# Sequence Edits at an Antibody Fv Interface with an S4 Domain-Containing Protein

The surface covered by the binder was a compact patch in which oily strand and helix side chains lay beside a glycine-containing turn and a more polar loop. It belonged to an RNA-binding S4 domain-containing protein from Verrucomicrobiota. S4 domains are small folds widely associated with RNA binding. The binder was an antibody Fv, made of a heavy chain (HC) and a light chain (LC).

All structures and all verdicts on binding given here were computed; none was measured in an experiment.

Target sequence: MSSLSPTTITIQSDVIELCQILKFEGLVSSGGEAKQIIVNELVKVNGETETRKRRKISHGDTIEYQGSSYLVAGPTAS

Starting binder, HC then LC: VH: QVQLVQSGAEVKKPGSSVKVSCRASGGSLGDYSVSWVRQAPGQGLEWMGGILPIPGLTHYAQKFQGRVTITADASTSTAYMELSSLRSEDTAVYYCARRGADDSDDNDDYVTAIEYWGQGTLVTVSS VL: AIRMTQSPSSVSASVGDRVTITCRASQSISNRLAWYQQKPGKAPKLLIYSASRLQSGVPSRFSGSGSGTDFTLTISSLQPEDFATYYCQQYLGGPFTFGPGTKVDIK

Numbering ran sequentially along each chain. Residues marked HC or LC belonged to the binder; all others belonged to the target.

In the starting model, HC Leu57 packed against Ile9, Ile11, Ile16, Ile21 and Phe24, while HC Ser33 and HC Leu52 also lay against Phe24. HC His59 packed on Thr7, Ile9, Phe24 and Glu25 and hydrogen-bonded to Glu25. HC Asp109 formed a salt bridge with Lys23. On the light-chain side, LC Arg32 packed on Val28 and Ser29, and LC Phe96 on Glu25. This was the first working design.

## 1. HC Pro55 and HC Leu57

The mutant with serine in place of HC Pro55 and threonine in place of HC Leu57 was predicted to lose a great deal of affinity. The working design was kept. HC Pro55 had packed on Ile16, and HC Leu57 on the isoleucines and Phe24. The mutant gave no placement reliable enough to show new contacts. Threonine is smaller and more polar than leucine, which probably suited this oily cluster poorly, though the two edits were not separated.

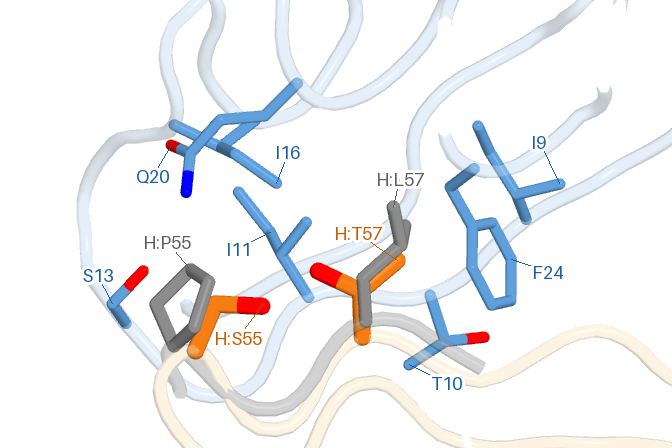
Serine in place of HC Pro55 and threonine in place of HC Leu57, laid onto the earlier pose, with old side chains gray, new ones orange and target residues including Ile11, Ile16 and Phe24 blue. Here and below, any dashes link polar atoms that lie close in one sampled model; the description keeps to bonds found in a majority of the models.

## 2. HC Leu57, HC Arg99, LC Leu92 and LC Phe96

The predicted binding call for methionine in place of HC Leu57, methionine in place of HC Arg99, proline in place of LC Leu92 and tryptophan in place of LC Phe96 was a large loss. The working design did not change. The HC Arg99 side chain had hydrogen-bonded to the backbone of Lys23 and Phe24, and LC Leu92 had shared a backbone-to-backbone bond with Leu27. No trustworthy pose replaced them. Methionine cannot make arginine's charged, polar contacts, a likely contributor; the separate effects remained unknown.

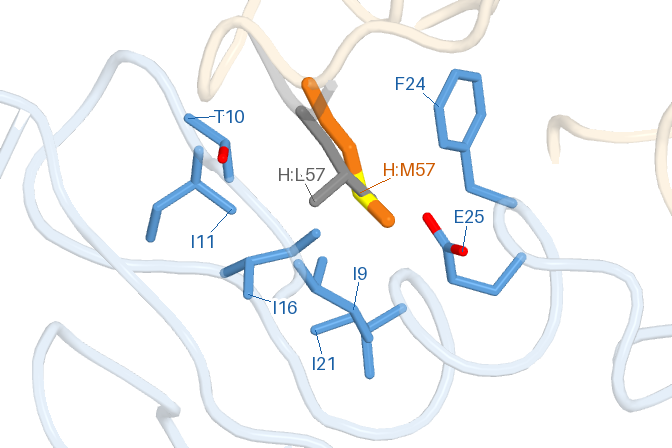
Methionine in place of HC Leu57, near target residues Ile9, Ile11, Ile16, Ile21 and Phe24.

## 3. HC Ser33, HC Leu52, HC Asp109 and LC Tyr91

Asparagine in place of HC Ser33, isoleucine in place of HC Leu52, glycine in place of HC Asp109 and asparagine in place of LC Tyr91, applied together, yielded a far looser predicted binder. The earlier sequence remained the working design. HC Ser33 and HC Leu52 had packed on Phe24, and HC Asp109 had paired with Lys23 and bonded to the backbone of Gly31; LC Tyr91 had made only slight contact with Gly26. The mutant's interface could not be read with confidence. Glycine has no charged side chain to pair with Lys23, which may explain part of the loss.

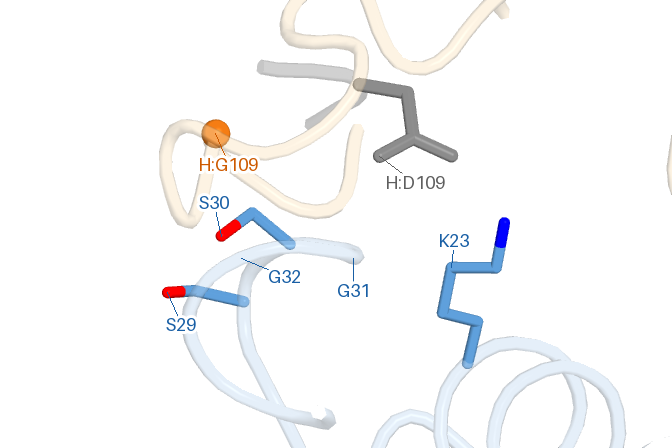
Glycine in place of HC Asp109, laid onto the earlier pose, near target residues Lys23, Ser29, Ser30, Gly31 and Gly32.

## 4. HC Ser33 and LC Phe96

With leucine in place of HC Ser33 and leucine in place of LC Phe96, the predicted hold of the binder on the target loosened greatly. Neither edit was carried forward. HC Ser33 had rested on Phe24 and LC Phe96 on Glu25, at separate parts of the interface. The model offered no dependable new arrangement for either. Leucine is bulkier than serine and may have crowded the Phe24 contact, but the loss could not be divided between the two positions.

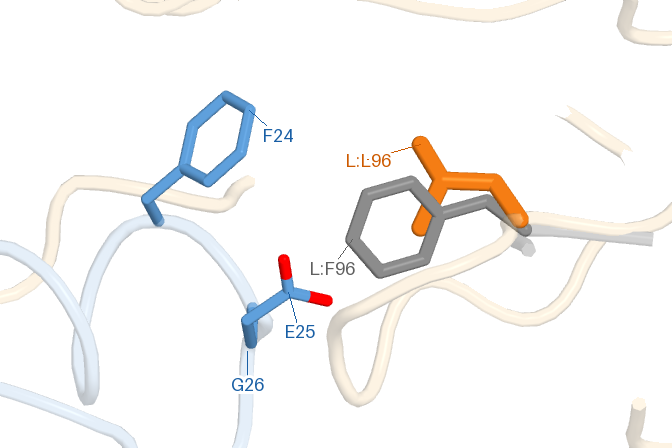
Leucine in place of LC Phe96, laid onto the earlier pose, near target residues Phe24, Glu25 and Gly26.

## 5. HC Pro55, HC Gly56, HC Leu57 and LC Phe96

The mutant with serine in place of HC Pro55, aspartate in place of HC Gly56, glutamate in place of HC Leu57 and tryptophan in place of LC Phe96 was predicted to lose much of its affinity. The working design stood. HC Gly56 had made a backbone-to-backbone bond with Gln12, next to HC Leu57 in its isoleucine-rich surroundings. No credible docked arrangement emerged. A negative charge in place of leucine was probably costly among those oily side chains, although the other edits may have contributed.

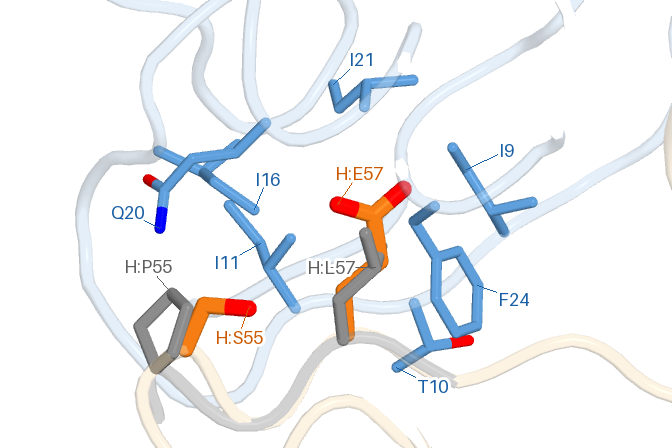
Serine in place of HC Pro55 and glutamate in place of HC Leu57, laid onto the earlier pose, near target residues Ile9, Ile11, Ile16, Ile21 and Phe24.

## 6. HC Ile51, HC Leu57, HC Asp108 and LC Tyr91

The predicted binding call for valine in place of HC Ile51, phenylalanine in place of HC Leu57, tyrosine in place of HC Asp108 and leucine in place of LC Tyr91 was a loss, again a large one. The working design was retained. HC Asp108 had hydrogen-bonded to Ser30 and to the backbone of Gly32, whereas HC Ile51 and LC Tyr91 had only grazed Phe24 and Gly26. The new contacts were too uncertain to interpret. Tyrosine lacks aspartate's charge, so the loss of that acidic group was one possible cause among several.

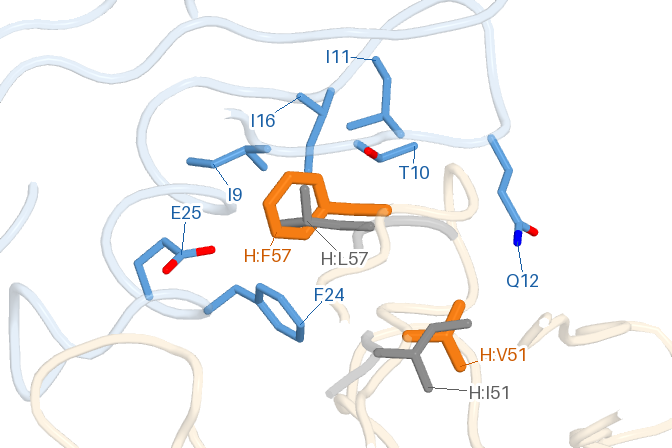
Phenylalanine in place of HC Leu57 and valine in place of HC Ile51, near target residues Ile9, Ile11, Ile16 and Phe24.

## 7. HC Tyr110

Methionine in place of HC Tyr110, applied to this binder, yielded a predicted binder about equivalent to the working design, which was left unedited. HC Tyr110 had packed on Ser30; HC Met110 made only light contact with Ser29 and Ser30. Elsewhere, LC Leu92 gained packing on Leu27. The tyrosine ring therefore appeared dispensable here, perhaps because its contact with a small, polar serine contributed little.

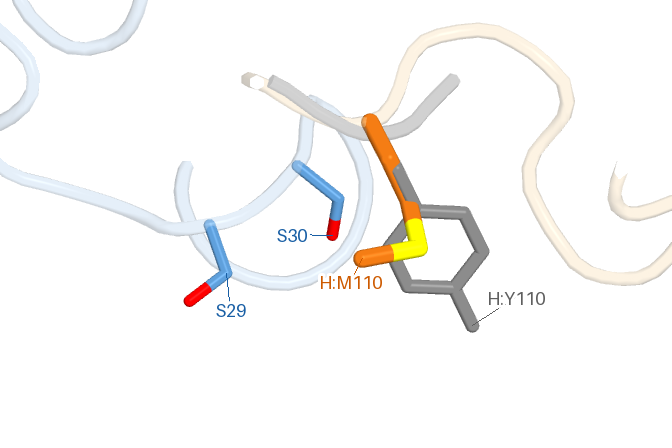
Methionine in place of HC Tyr110, near target residues Ser29 and Ser30.

## 8. LC Leu92

With tyrosine in place of LC Leu92, the predicted hold of the binder on the target tightened greatly, and the mutant became the working design. LC Leu92 had met Leu27 through a backbone-to-backbone hydrogen bond. LC Tyr92 instead packed on Leu27, while the bond from the LC Arg32 side chain moved from the backbone of Val28 to that of Gly26. The larger, aromatic side chain probably suited this surface better than leucine, even though the backbone bond was no longer seen.

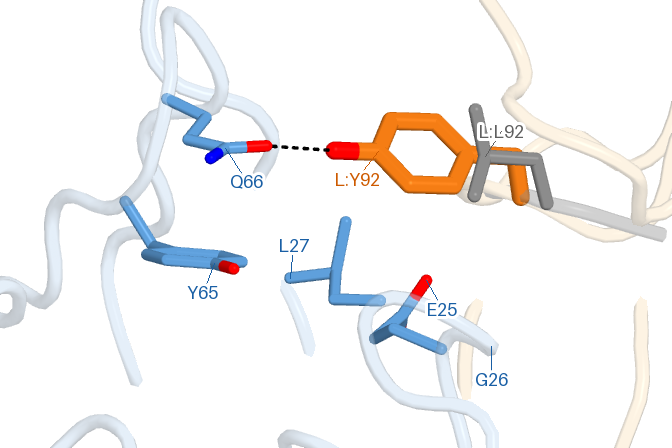
Tyrosine in place of LC Leu92, near target residues Glu25, Gly26, Leu27, Tyr65 and Gln66.

## 9. HC Pro55 and HC Thr58

The mutant with tyrosine in place of HC Pro55 and asparagine in place of HC Thr58 was predicted to gain affinity, and both edits entered the working design. HC Pro55 had packed on Ile16 and Gln20. HC Tyr55 kept those contacts, added packing on Ser13 and formed backbone-to-backbone bonds with Gln12 and Ser13. HC Asn58 retained the backbone bond with Thr10 and added a further hydrogen bond to it. Tyrosine's larger surface plausibly helped, but the gain belonged to the pair as tested.

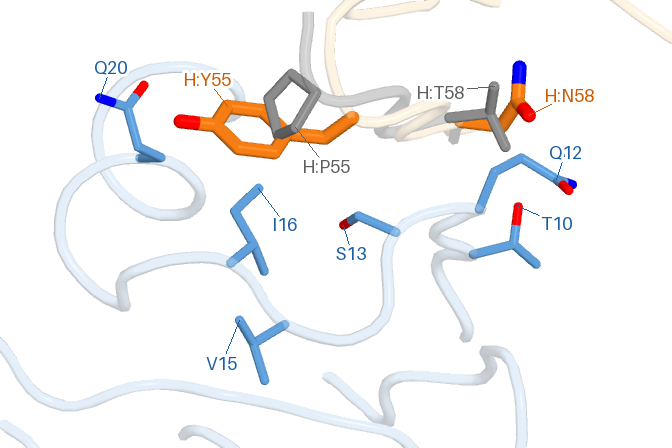
Tyrosine in place of HC Pro55 and asparagine in place of HC Thr58, near target residues Thr10, Gln12, Ser13, Ile16 and Gln20.

## 10. HC Tyr55 and HC Asn58

The predicted binding call for aspartate in place of HC Tyr55 and threonine in place of HC Asn58 was a large loss. The working design kept HC Tyr55 and HC Asn58. HC Asp55 retained only faint contact with Ile16 and Gln20, without tyrosine's backbone bonds to Gln12 and Ser13. HC Thr58, the residue present at the start, kept its backbone bond with Thr10 but not the additional one. A small, charged aspartate offers less packing surface than tyrosine, so position 55 was the likelier source of the loss, though not a proven one.

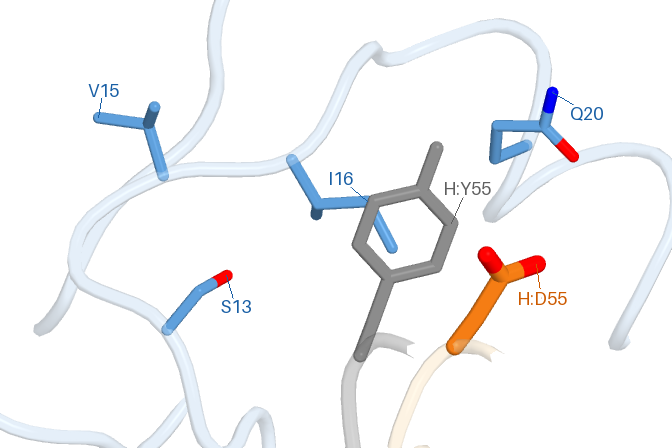
Aspartate in place of HC Tyr55, near target residues Ser13, Val15, Ile16 and Gln20.

## 11. LC Tyr92

Phenylalanine in place of LC Tyr92, applied to this binder, yielded a predicted binder about equal to the working design, which was not replaced. LC Tyr92 had packed on Leu27 and hydrogen-bonded to Gln66. LC Phe92 made only light contact with Glu25, Gly26, Leu27 and Gln66. Phenylalanine keeps the aromatic ring but lacks the hydroxyl, suggesting that the bond to Gln66 was not essential to the predicted hold.

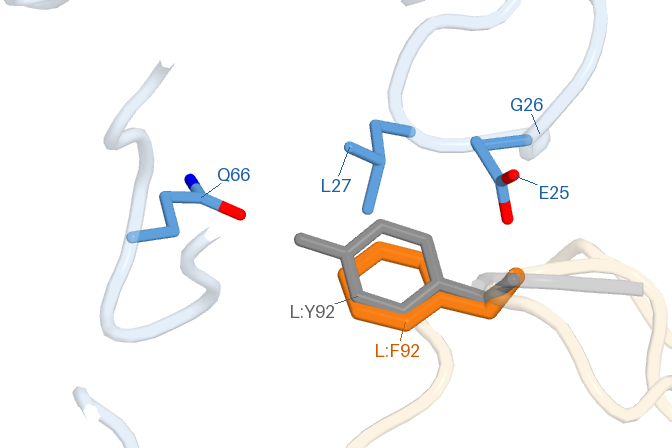
Phenylalanine in place of LC Tyr92, near target residues Glu25, Gly26, Leu27 and Gln66.

## 12. HC Leu57

With glutamate in place of HC Leu57, the predicted hold of the binder on the target loosened greatly. Leucine stayed in the working design. It had packed against Ile9, Ile11, Ile16, Ile21 and Phe24, and the mutant produced no interface that could be trusted. Because this was the only edit, the loss could be assigned to it. The likely reason was the poor match between a charged side chain and an oily cluster.

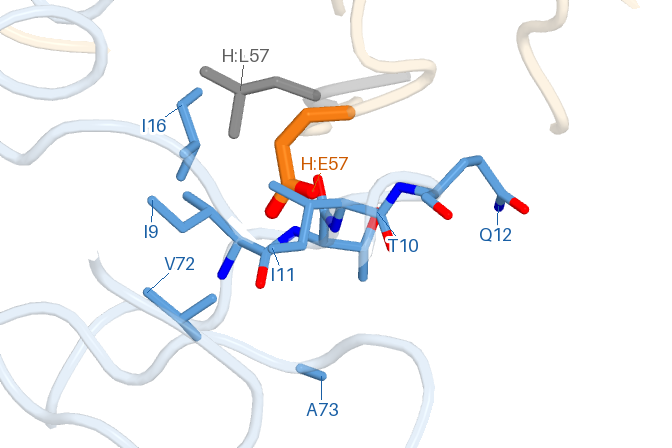
Glutamate in place of HC Leu57, laid onto the earlier pose, near target residues Ile9, Thr10, Ile11, Gln12 and Ile16.

## 13. HC Tyr55, HC Tyr110, LC Tyr92 and LC Phe96

The mutant with tryptophan in place of HC Tyr55, aspartate in place of HC Tyr110, tryptophan in place of LC Tyr92 and tyrosine in place of LC Phe96 was predicted to lose affinity heavily. None of the edits was adopted. The replaced residues had packed on Ser13, Ile16 and Gln20, on Ser30, on Leu27, and on Glu25, respectively. The model found no convincing replacement for these contacts. Tryptophan's greater bulk may have fitted poorly at one or both tyrosine positions, but the combination hid the cause.

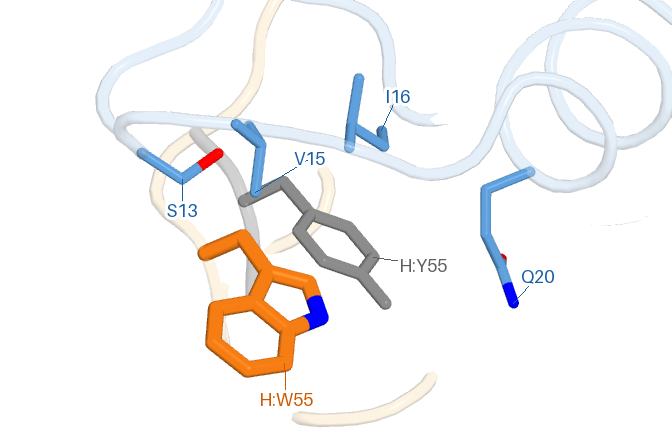
Tryptophan in place of HC Tyr55, laid onto the earlier pose, near target residues Ser13, Val15, Ile16 and Gln20.

## 14. HC Leu52

The predicted binding call for isoleucine in place of HC Leu52 was a large loss, and the working design kept its leucine. HC Leu52 had packed on Phe24; no secure contact could be assigned to HC Ile52. Both side chains are oily and similar in size, so polarity could not account for the result. A sensitivity to side-chain shape was possible, but the contacts did not establish it.

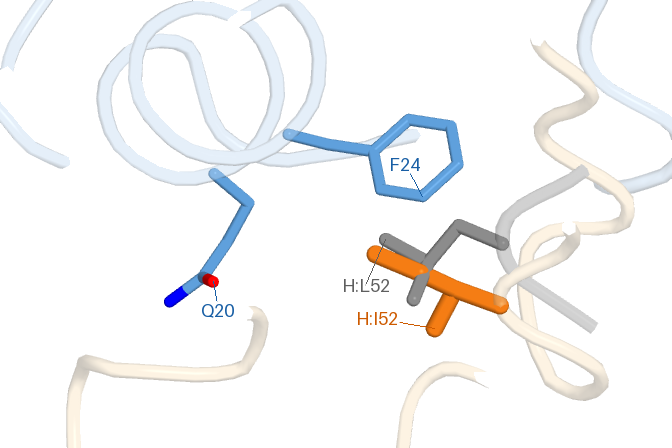
Isoleucine in place of HC Leu52, near target residues Gln20 and Phe24.

## 15. HC Asp103, HC Ser104, HC Tyr110 and HC Glu115

Tyrosine in place of HC Asp103, aspartate in place of HC Ser104, methionine in place of HC Tyr110 and proline in place of HC Glu115, applied together, yielded a tighter predicted binder, which became the working design. Positions 103, 104 and 115 had no lasting target contact before or after. HC Met110 touched Ser29 and Ser30 lightly where tyrosine had packed on Ser30. Elsewhere, HC Arg99 gained packing on Phe24. That contact may have helped, but the direct contacts did not reveal which edit mattered.

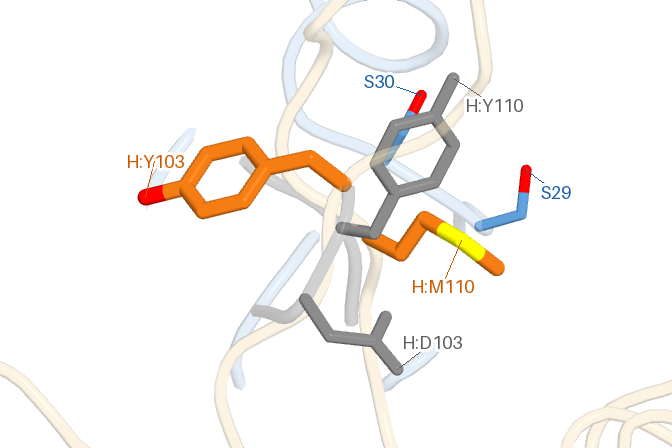
Methionine in place of HC Tyr110 and tyrosine in place of HC Asp103, near target residues Ser29 and Ser30.

## 16. HC Tyr55 and LC Gly94

With leucine in place of HC Tyr55 and aspartate in place of LC Gly94, the predicted hold of the binder on the target loosened greatly. The working design again kept its tyrosine and glycine. HC Tyr55 had packed on Ser13, Ile16 and Gln20, while the backbone of LC Gly94 had hydrogen-bonded to Glu25. No firm new pose was obtained. Aspartate would have placed a negative charge near the acidic Glu25, a plausible source of repulsion, but the loss of tyrosine could also have contributed.

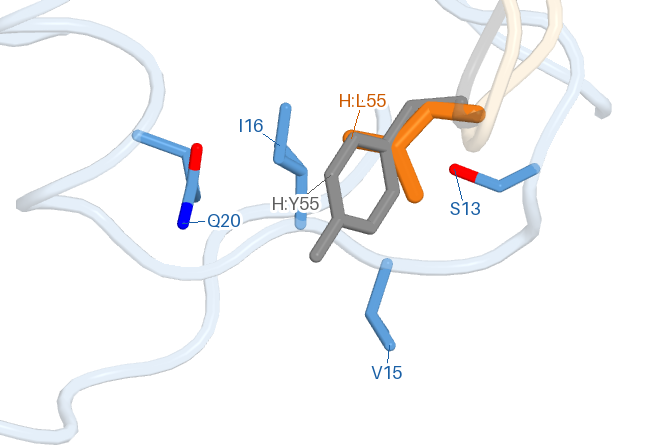
Leucine in place of HC Tyr55, laid onto the earlier pose, near target residues Ser13, Val15, Ile16 and Gln20.

## The final design

The mutant from the fifteenth section was the best overall, with a far stronger predicted hold than the starting binder. It combined LC Tyr92, HC Tyr55 and HC Asn58 with HC Tyr103, HC Asp104, HC Met110 and HC Pro115.

Final binder, HC then LC: VH: QVQLVQSGAEVKKPGSSVKVSCRASGGSLGDYSVSWVRQAPGQGLEWMGGILPIYGLNHYAQKFQGRVTITADASTSTAYMELSSLRSEDTAVYYCARRGADYDDDNDDMVTAIPYWGQGTLVTVSS VL: AIRMTQSPSSVSASVGDRVTITCRASQSISNRLAWYQQKPGKAPKLLIYSASRLQSGVPSRFSGSGSGTDFTLTISSLQPEDFATYYCQQYYGGPFTFGPGTKVDIK

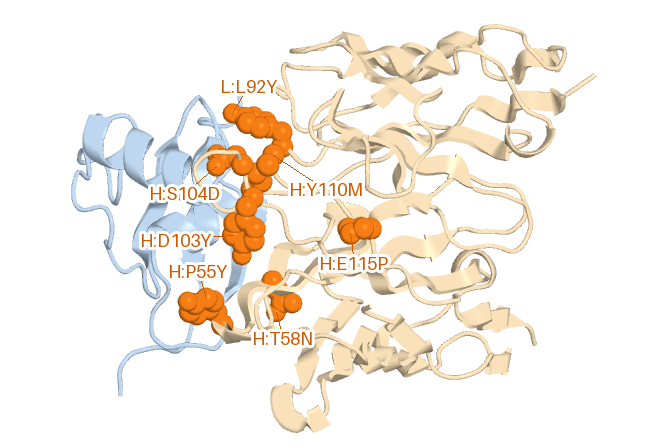
The whole final complex, with the target pale blue, the binder pale orange and side chains that differ from the start shown as orange spheres.

## What this target wants from a binder

The predictions favored an oily heavy-chain core against the isoleucines and Phe24. HC Leu57 was its center: glutamate alone brought a large predicted loss, while threonine, methionine and phenylalanine failed only in combinations. HC Leu52 was also best kept, since even isoleucine alone was strongly disfavored.

At HC position 55, the predictions favored tyrosine, introduced alongside HC Asn58, for contact with Ser13, Ile16 and Gln20. Serine, aspartate, tryptophan and leucine all appeared in losing combinations, so their separate costs remained uncertain. At LC position 92, tyrosine clearly improved on leucine, and phenylalanine was nearly equivalent. An aromatic side chain was therefore a sound choice, although tryptophan failed in company.

The polar contacts called for more caution. Keeping HC Arg99, HC Asp108 and HC Asp109 preserved modelled bonds around Lys23, Phe24, Ser30, Gly31 and Gly32, but each was replaced only within a losing group. The same doubt applied to HC Ser33, HC Gly56, LC Gly94 and LC Phe96, for which retention was the cautious choice. HC position 110 was more permissive: methionine alone was neutral, whereas aspartate appeared only in a losing set.

Overall, the predictions favored preserving the oily core, placing tyrosine at HC 55 and LC 92, and avoiding acidic side chains in the isoleucine cluster. They also suggested that heavy-chain edits without direct target contact could help as a group, for reasons the contacts left unresolved.